Designing a minibinder against adenosylmethionine decarboxylase

The target is adenosylmethionine decarboxylase from Chloroflexota.

Target sequence: MLHVMLDLYGCNAELLADEALLRQVLNEYPTRIGMVKVSPVELRDIKTSNPLDDGFSGFVIIATSHISLHAWPPYGMVNIDIFSCEDFDAQETIIYAQTMFQTDDVEIHAVERALRSPRMSTKLAMQR

Starting binder sequence: NKTKHYAREVEWLMRILKERRDSGENTKVVKRQLKFAKKQYKRYYKEYKKEYGGKKEKFVFFN

Modelled complex:
Amino acid sequence: MLHVMLDLYGCNAELLADEALLRQVLNEYPTRIGMVKVSPVELRDIKTSNPLDDGFSGFVIIATSHISLHAWPPYGMVNIDIFSCEDFDAQETIIYAQTMFQTDDVEIHAVERALRSPRMSTKLAMQR
Amino acid sequence: NKTKHYAREVEWLMRILKERRDSGENTKVVKRQLKFAKKQYKRYYKEYKKEYGGKKEKFVFFN
């Protein structure tokens, strides 16, 4: 199973505080990577005693796993996790995020995990 | 291929822009996203054409 982790920097703070945009991203990401939502998007406005730690946290459940997002307007940062089966194009996920949040400054981590899953064994055999 | 992906972003955003105009929704963010995607498309298209476009044009003209 592929786990893609994106950390976007230099994002416009007004974009990261735009709840409608963040909800749009969580709603669109599954379709963009060929995945099916199985629940409504969850998105929460996070308030703390320190306004510099204010932000948004959200996720969407997909048929094979999840997509999560954490937006930090004061730091111009958004963290995105995409964990799913290997049917998605990692470059598609990166470019979509860069476009939505209008930044070239991205930290990318990609990990192949759950290598002993029966799904992975079946998928590897079929890819041959 | 980043050129192909940004071309798809432009097409997707143009469709969203039309839908929002037709429904009277705010278009400010979508317009900014589209501007970014077009800039990136042009950037990577130039790199793509330098690497592959010359070969393709060369073969088309001589074949």

All structures and binding changes described here are computed predictions, and none is confirmed by measurement.

1. Problem: With the starting binder as the baseline, sort Asn1Tyr plus Arg43Lys into one of three predicted bins: stronger binder, weaker binder, or no change. Solution: A much weaker binder is predicted. In the baseline, the binder's loop residue Asn1 makes a backbone hydrogen bond to target Gln91, and Arg43 in helix 2 forms a salt bridge with target Asp104. The double mutant cannot be placed reliably on the target, and this design alone cannot show which mutation is responsible. The baseline stays.

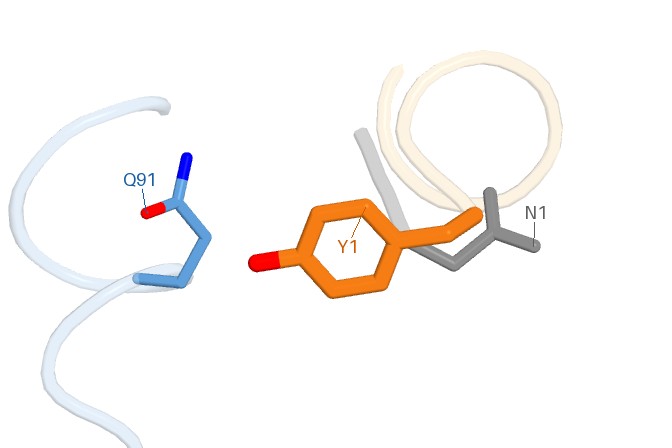
Asn1Tyr near target Gln91, with the old side chain in gray, the new one in orange and the target residue in blue. These views use one predicted model apiece and draw its polar contacts as dashes; the description keeps to bonds found in a majority of the models.

2. Problem: What is the predicted verdict on Lys2His? Solution: Detrimental, so lysine stays. Binder Lys2, in helix 1, rests against target Ile95, whereas the histidine design has no dependable binding position. Lysine has a flexible hydrocarbon stem beneath its charge, which may suit a nonpolar neighbour better than a short, polar ring does.

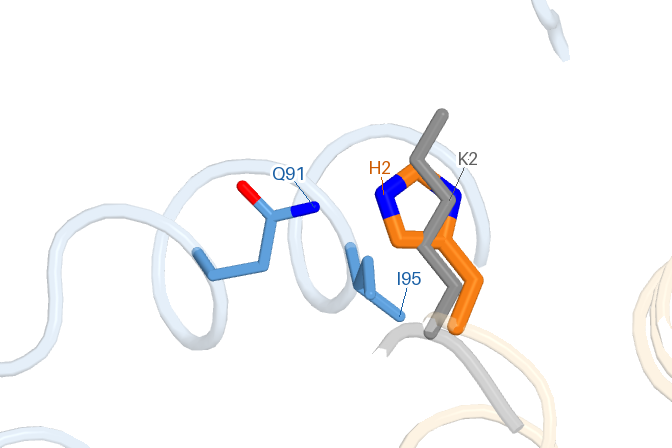
Lys2His beside target Gln91 and Ile95.

3. Problem: Is predicted binding gained or reduced with Gln40Ile? Solution: Greatly reduced, and the mutation is dropped. Gln40, in binder helix 2, only grazes target Asp104, and the mutant's placement is uncertain. One plausible cost is that isoleucine brings a branched, nonpolar group near a carboxylate that prefers water or hydrogen-bond donors.

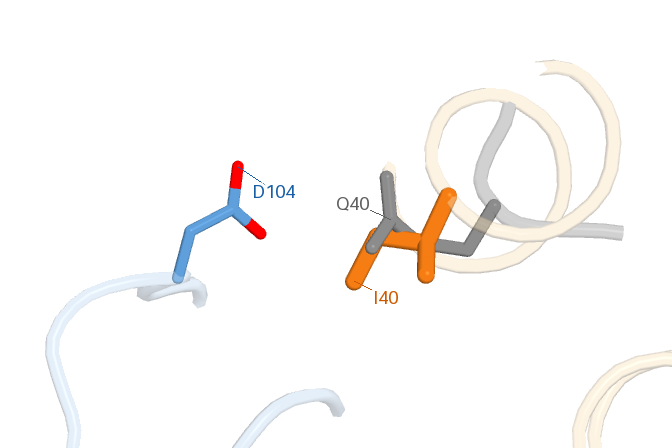
Gln40Ile beside target Asp104.

4. Problem: Should we expect the Ala37Leu design to bind worse than the baseline? Solution: Yes, it is predicted to be far worse, so alanine stays. Ala37, in binder helix 2, makes faint contact with target Thr99. With leucine, no convincing complex emerges. A light contact need not mean spare room, and the larger side chain may crowd this spot.

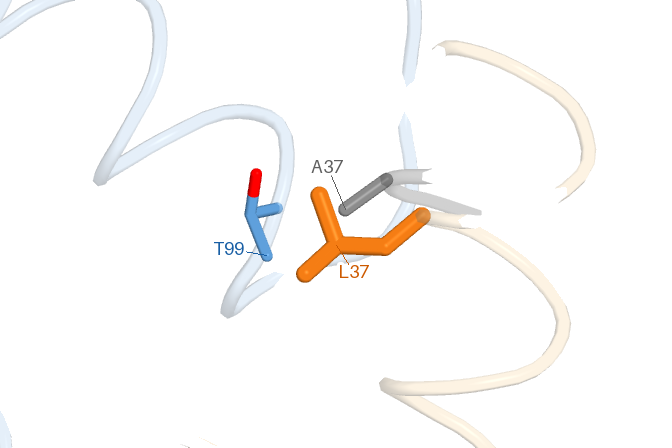
Ala37Leu beside target Thr99.

5. Problem: Explain what Arg20Phe does to predicted binding. Solution: It impairs it, and the baseline stands. Arg20, in binder helix 1, hydrogen-bonds to target Gln24. The mutant's contacts are uncertain, but a phenylalanine side chain cannot make that bond. Trading a flexible, charged group for a nonpolar ring probably suits this polar neighbour poorly.

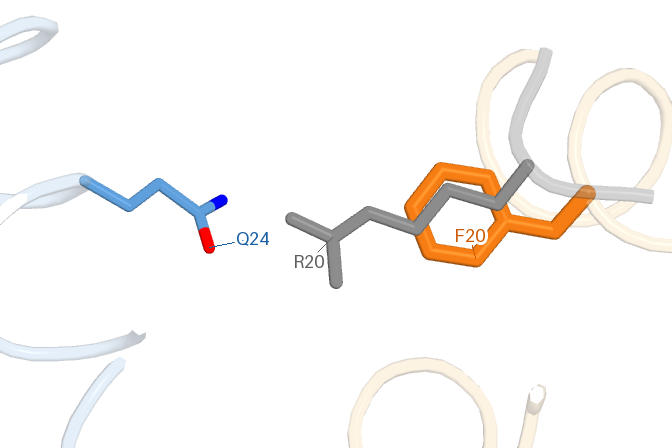
Arg20Phe beside target Gln24.

6. Problem: Does Glu9Gln belong with the predicted stronger binders, the weaker ones, or the unchanged? Solution: The weaker ones, so glutamate stays. Glu9, in binder helix 1, forms a salt bridge with target Arg32 but also lies near the like charge of target Glu92. The glutamine design has no clear placement. Neutralizing the side chain removes attraction and repulsion together, and the result suggests that the attraction matters more.

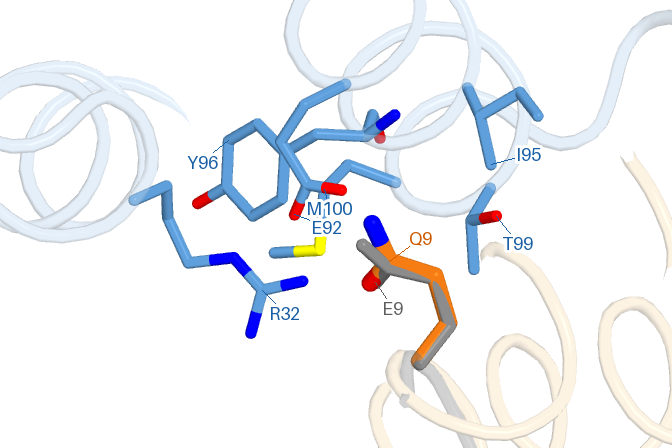
Glu9Gln among target residues including Arg32, Glu92 and Tyr96.

7. Problem: What verdict do the predictions give on Ala37Val? Solution: Strongly detrimental, and it is set aside. Binder Ala37 brushes target Thr99, while the valine design cannot be positioned with confidence. Valine is smaller than leucine, but it branches next to the backbone and is less favorable in a helix. Both results point to a preference for alanine's compact methyl group.

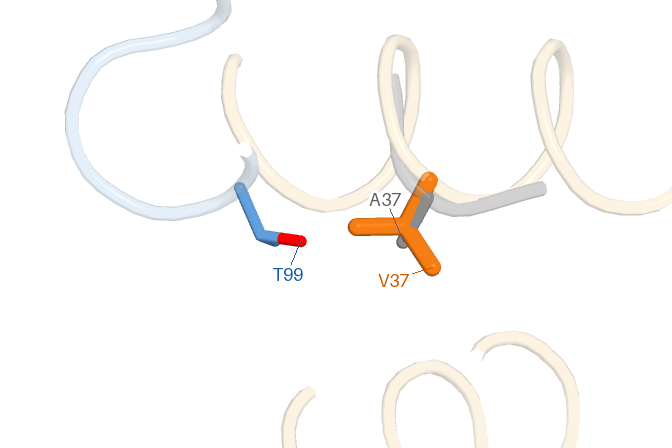
Ala37Val near target Thr99, with the variant laid onto the earlier design's pose.

8. Problem: Does Leu13Tyr raise or lower computed binding? Solution: It lowers it sharply, so leucine remains. Leu13, in binder helix 1, just reaches target Thr99. The tyrosine design yields no trustworthy arrangement to inspect, but its rigid aromatic ring may need more room than this position offers.

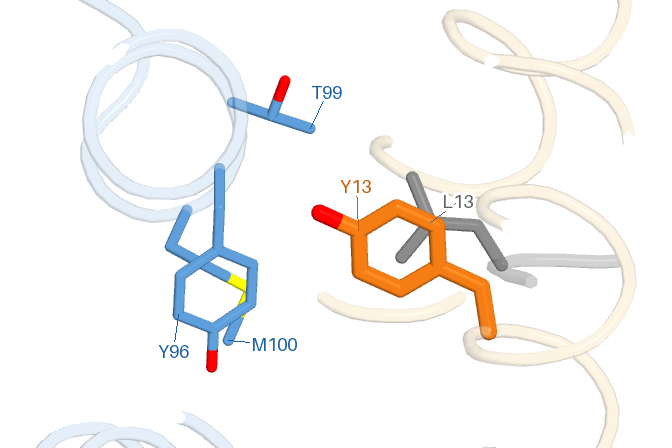
Leu13Tyr with target Tyr96, Thr99 and Met100.

9. Problem: Is the Val29Thr design expected to bind worse than the baseline? Solution: No, it is predicted to bind better and becomes the new baseline. Val29, in binder helix 2, sits against target Leu15. Threonine has a similar shape, with a hydroxyl replacing a methyl, and only skims target Leu15, Asp18 and Gln102. Meanwhile, the binder's own Arg32 now leans on target Gln102 and hydrogen-bonds to it. The benefit may come from that adjustment or from a better match to partly polar surroundings.

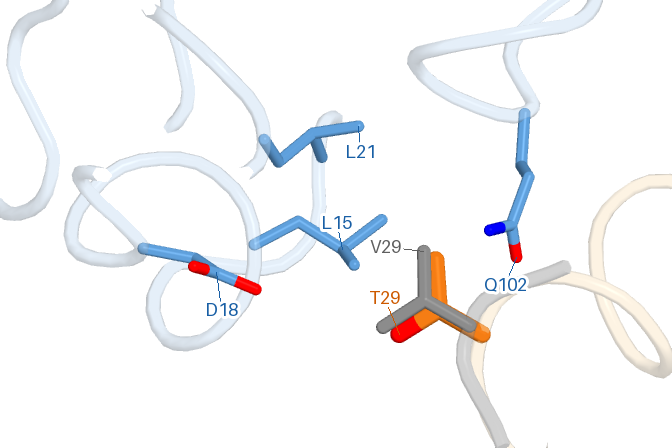
Val29Thr with target Leu15, Asp18, Leu21 and Gln102.

10. Problem: Explain how Trp12Arg affects modelled binding. Solution: It impairs it severely and is not kept. Trp12, in binder helix 1, lies against target Glu28 and Met100, while the arginine design finds no reliable fit. Arginine could in principle pair with the glutamate, but that possibility seems a poor substitute for tryptophan's broad, largely nonpolar surface.

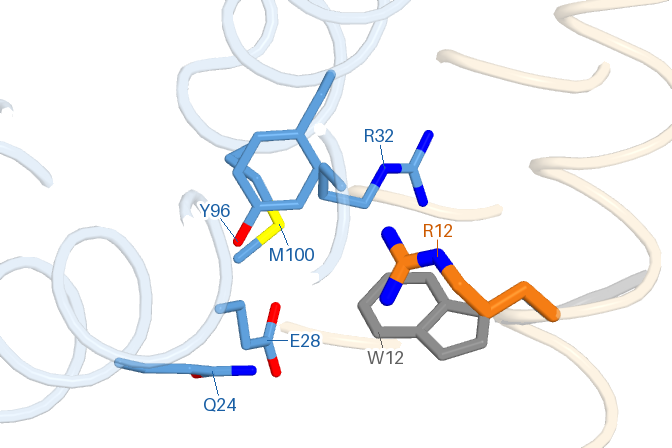
Trp12Arg among target residues including Glu28, Tyr96 and Met100.

11. Problem: Sort the binder mutations Arg32Asn plus Gln33Thr by predicted effect: stronger, weaker, or no change. Solution: Much weaker, leaving the baseline in place. In binder helix 2, Arg32 hydrogen-bonds to target Gln102, while Gln33 nestles against target Met100 and Gln102 and hydrogen-bonds to the Met100 backbone. How the mutant would sit is unclear. Both replacements are polar but shorter and may not reach these partners, though their effects cannot be separated.

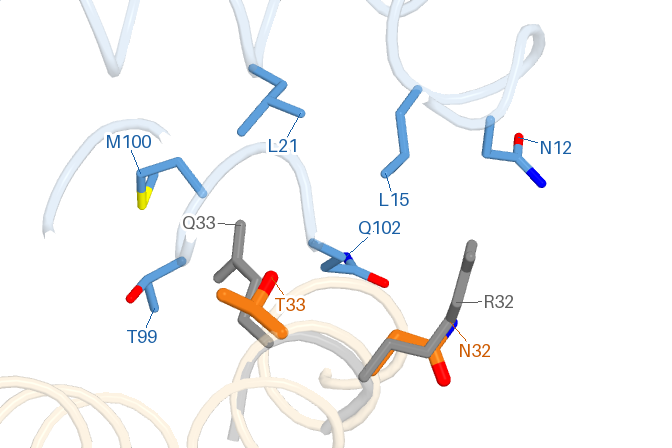
Arg32Asn and Gln33Thr near target Leu15, Met100 and Gln102, with the variant laid onto the earlier design's pose.

12. Problem: What is the computed verdict on Trp12Lys together with Arg32Ser in the binder? Solution: Detrimental, so neither is kept. The pair removes the ring that meets target Glu28 and Met100, along with the arginine that bonds to target Gln102. No dependable new contacts can be read. Losing tryptophan is a plausible cause given Trp12Arg, but this design does not isolate it.

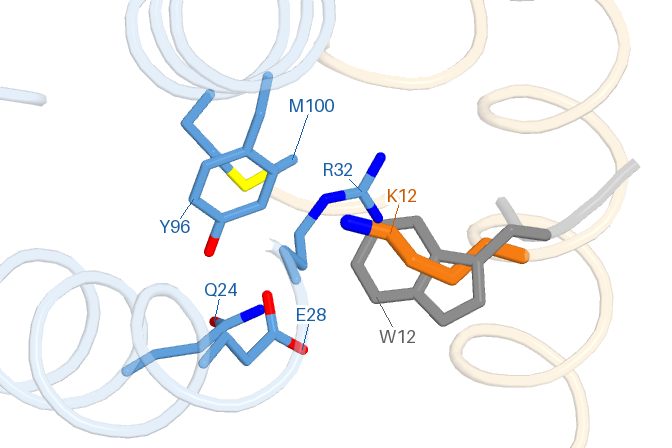
Trp12Lys among target residues including Glu28, Tyr96 and Met100.

13. Problem: Is predicted binding gained or reduced with Arg32Gly in the binder? Solution: Gained, by a large margin, and this design becomes the baseline, with Thr29 retained. Glycine gives up arginine's hydrogen bond and packing with target Gln102, leaving only a glancing contact. The contacts do not explain the gain. Perhaps accommodating a long, charged side chain here costs more than its interactions return.

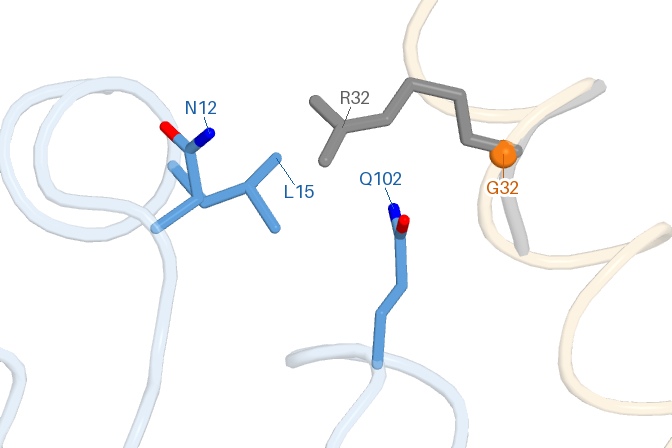
Binder Arg32Gly with target Asn12, Leu15 and Gln102.

14. Problem: Would a design with Gly32Ser and Gln33Leu be expected to bind worse than the baseline? Solution: Yes, it is predicted to be worse and is dropped. Binder Ser32 hydrogen-bonds to target Gln102 through both backbone and side chain. Binder Leu33 still lies against target Met100 and Gln102 but loses glutamine's bond to the Met100 backbone. Elsewhere, binder Glu9 meets target Tyr96 and Thr99 and is no longer close to target Glu92, and binder Gln40 bonds to target Asp104. Binder His5 loses a hydrogen bond to target Glu92, and binder Phe36 loses contact with target Gln98. The missing Met100 bond may outweigh the gains, but either mutation could be responsible.

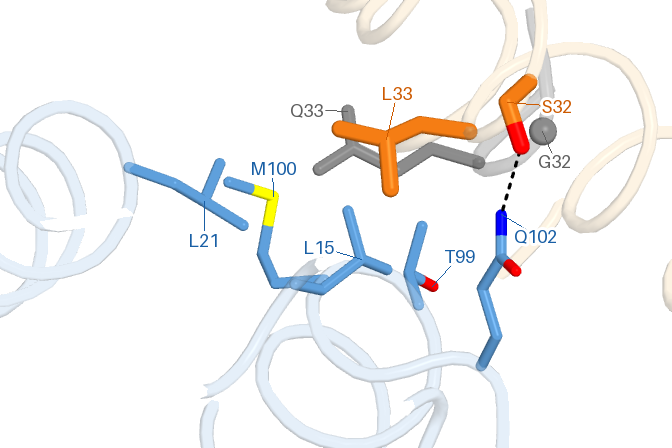
Gly32Ser and Gln33Leu near target Thr99, Met100 and Gln102.

15. Problem: Explain what Asn1Ser does to expected binding. Solution: It leaves it about the same, and the baseline keeps asparagine. In this baseline, binder Asn1 has no consistent target partner, and serine only brushes target Gln91. The end of the chain appears to accept either small polar residue.

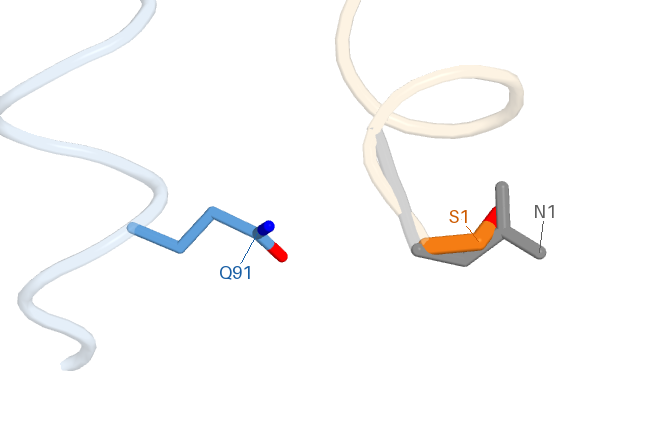
Asn1Ser beside target Gln91.

16. Problem: Which predicted bin fits Arg43Lys plus Phe61Asn: stronger binder, weaker binder, or no change? Solution: A stronger binder is predicted, and both mutations join the baseline. Binder Lys43 preserves the salt bridge with target Asp104, while binder loop position 61 has no lasting target contact before or after. Binder Gln40 gains a hydrogen bond to target Asp104, binder His5 switches its bond from target Glu92 to Asp89, and binder Arg20 loses its bond to target Gln24. Neither mutation can take the credit alone. Lysine's acceptability here hints that Asn1Tyr is the liability in the first design, although the baselines differ.

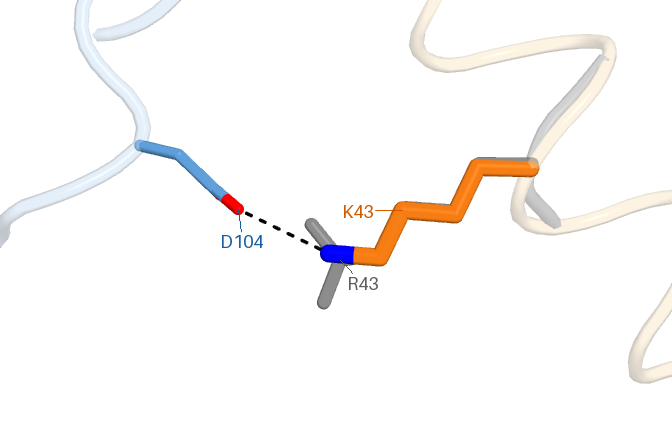
Arg43Lys beside target Asp104.

17. Problem: What is the modelled verdict on Ala37Ser? Solution: Detrimental, so alanine stays. Either residue makes only light contact with target Thr99, while binder His5 shifts its hydrogen bond from target Asp89 back to Glu92. The local contacts offer little explanation. Serine adds little bulk, so its polarity or weaker helix preference may be the cost. Alongside leucine and valine, it suggests that this position favors a residue both small and nonpolar.

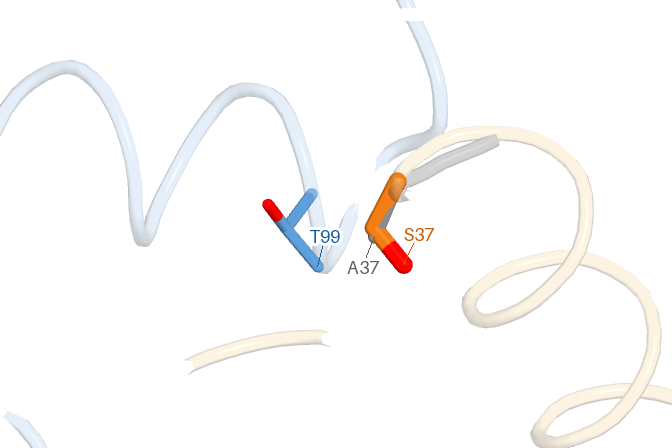
Ala37Ser beside target Thr99.

18. Problem: Does predicted binding rise or fall with Phe36Thr? Solution: It falls steeply, and the baseline holds. Phe36, in binder helix 2, spreads across target Gln98, Thr99, Gln102 and Thr103, where a helix gives way to a loop. The threonine design has no well-defined placement. Even polar residues offer carbon surfaces for a ring to cover, and threonine is probably too small to span them.

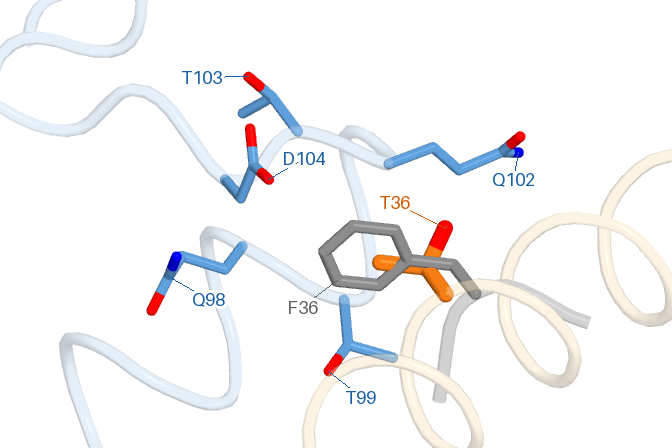
Phe36Thr with target Gln98, Thr99, Gln102, Thr103 and Asp104.

19. Problem: Should we expect the Leu13Phe design to bind worse than the baseline? Solution: Yes, it is predicted to be far worse, so leucine stays. Where binder Leu13 grazes target Thr99, phenylalanine presses against both Thr99 and Met100. Binder Glu9 gains contact with target Ile95, and binder Thr29 with target Leu21, but binder Trp12 loses its hold on target Met100. The new ring may displace a more valuable neighbour, a crowding effect that would also fit Leu13Tyr.

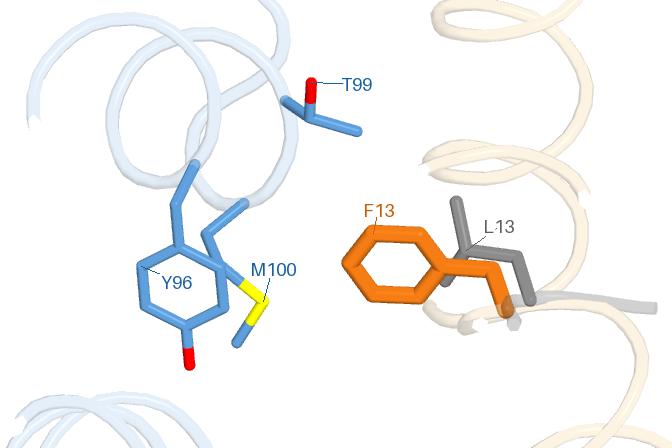
Leu13Phe with target Tyr96, Thr99 and Met100.

The best design overall is design 16, which carries Val29Thr, Arg32Gly, Arg43Lys and Phe61Asn. It is predicted to bind far better than the starting binder, and its interface is modelled with confidence.

Final binder sequence: NKTKHYAREVEWLMRILKERRDSGENTKTVKGQLKFAKKQYKKYYKEYKKEYGGKKEKFVNFN

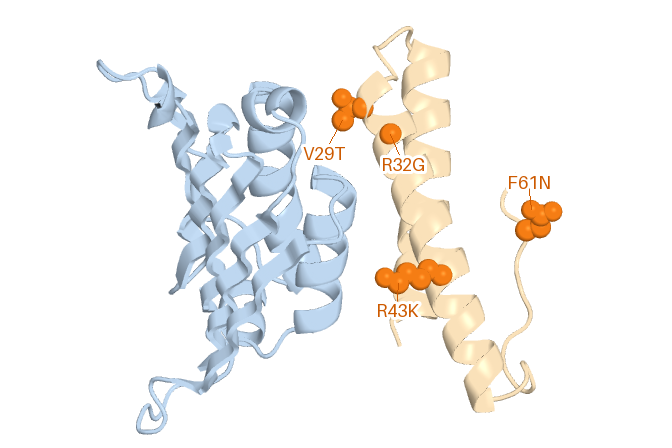
The whole final complex, with the target in pale blue, the binder in pale orange and the side chains that differ from the start as orange spheres.

The predictions favor a binder that covers the target's surface from Asp89 to Asp104 with two helices, each presenting an aromatic ring. Binder Trp12 lies against target Glu28, Tyr96 and Met100, and binder Phe36 spans target Gln98, Thr99, Gln102 and Thr103. The binder's Lys2, His5 and Tyr6 gather around target Ile95, with lysine preferred to histidine at position 2.

Around this packing, the predictions favor matched polar partners. On the binder, these are a negative Glu9 for target Arg32, His5 for target Asp89 and Gln91, Gln33 for the target's Met100 backbone, and Gln40 plus a positive residue at position 43 for target Asp104. Arginine is also preferred to phenylalanine at binder position 20, although its hydrogen bond is absent from the final model.

Elsewhere on the binder, the predictions favor restraint: threonine at 29, glycine at 32, alanine at 37 and leucine at 13. They argue against aromatic rings at 13, larger or polar residues at 37, isoleucine at 40, neutralizing Glu9, and replacing Trp12 or Phe36. Added contacts alone are a poor guide, since predicted binding can fall when a side chain touches more of the target and rise when it touches less.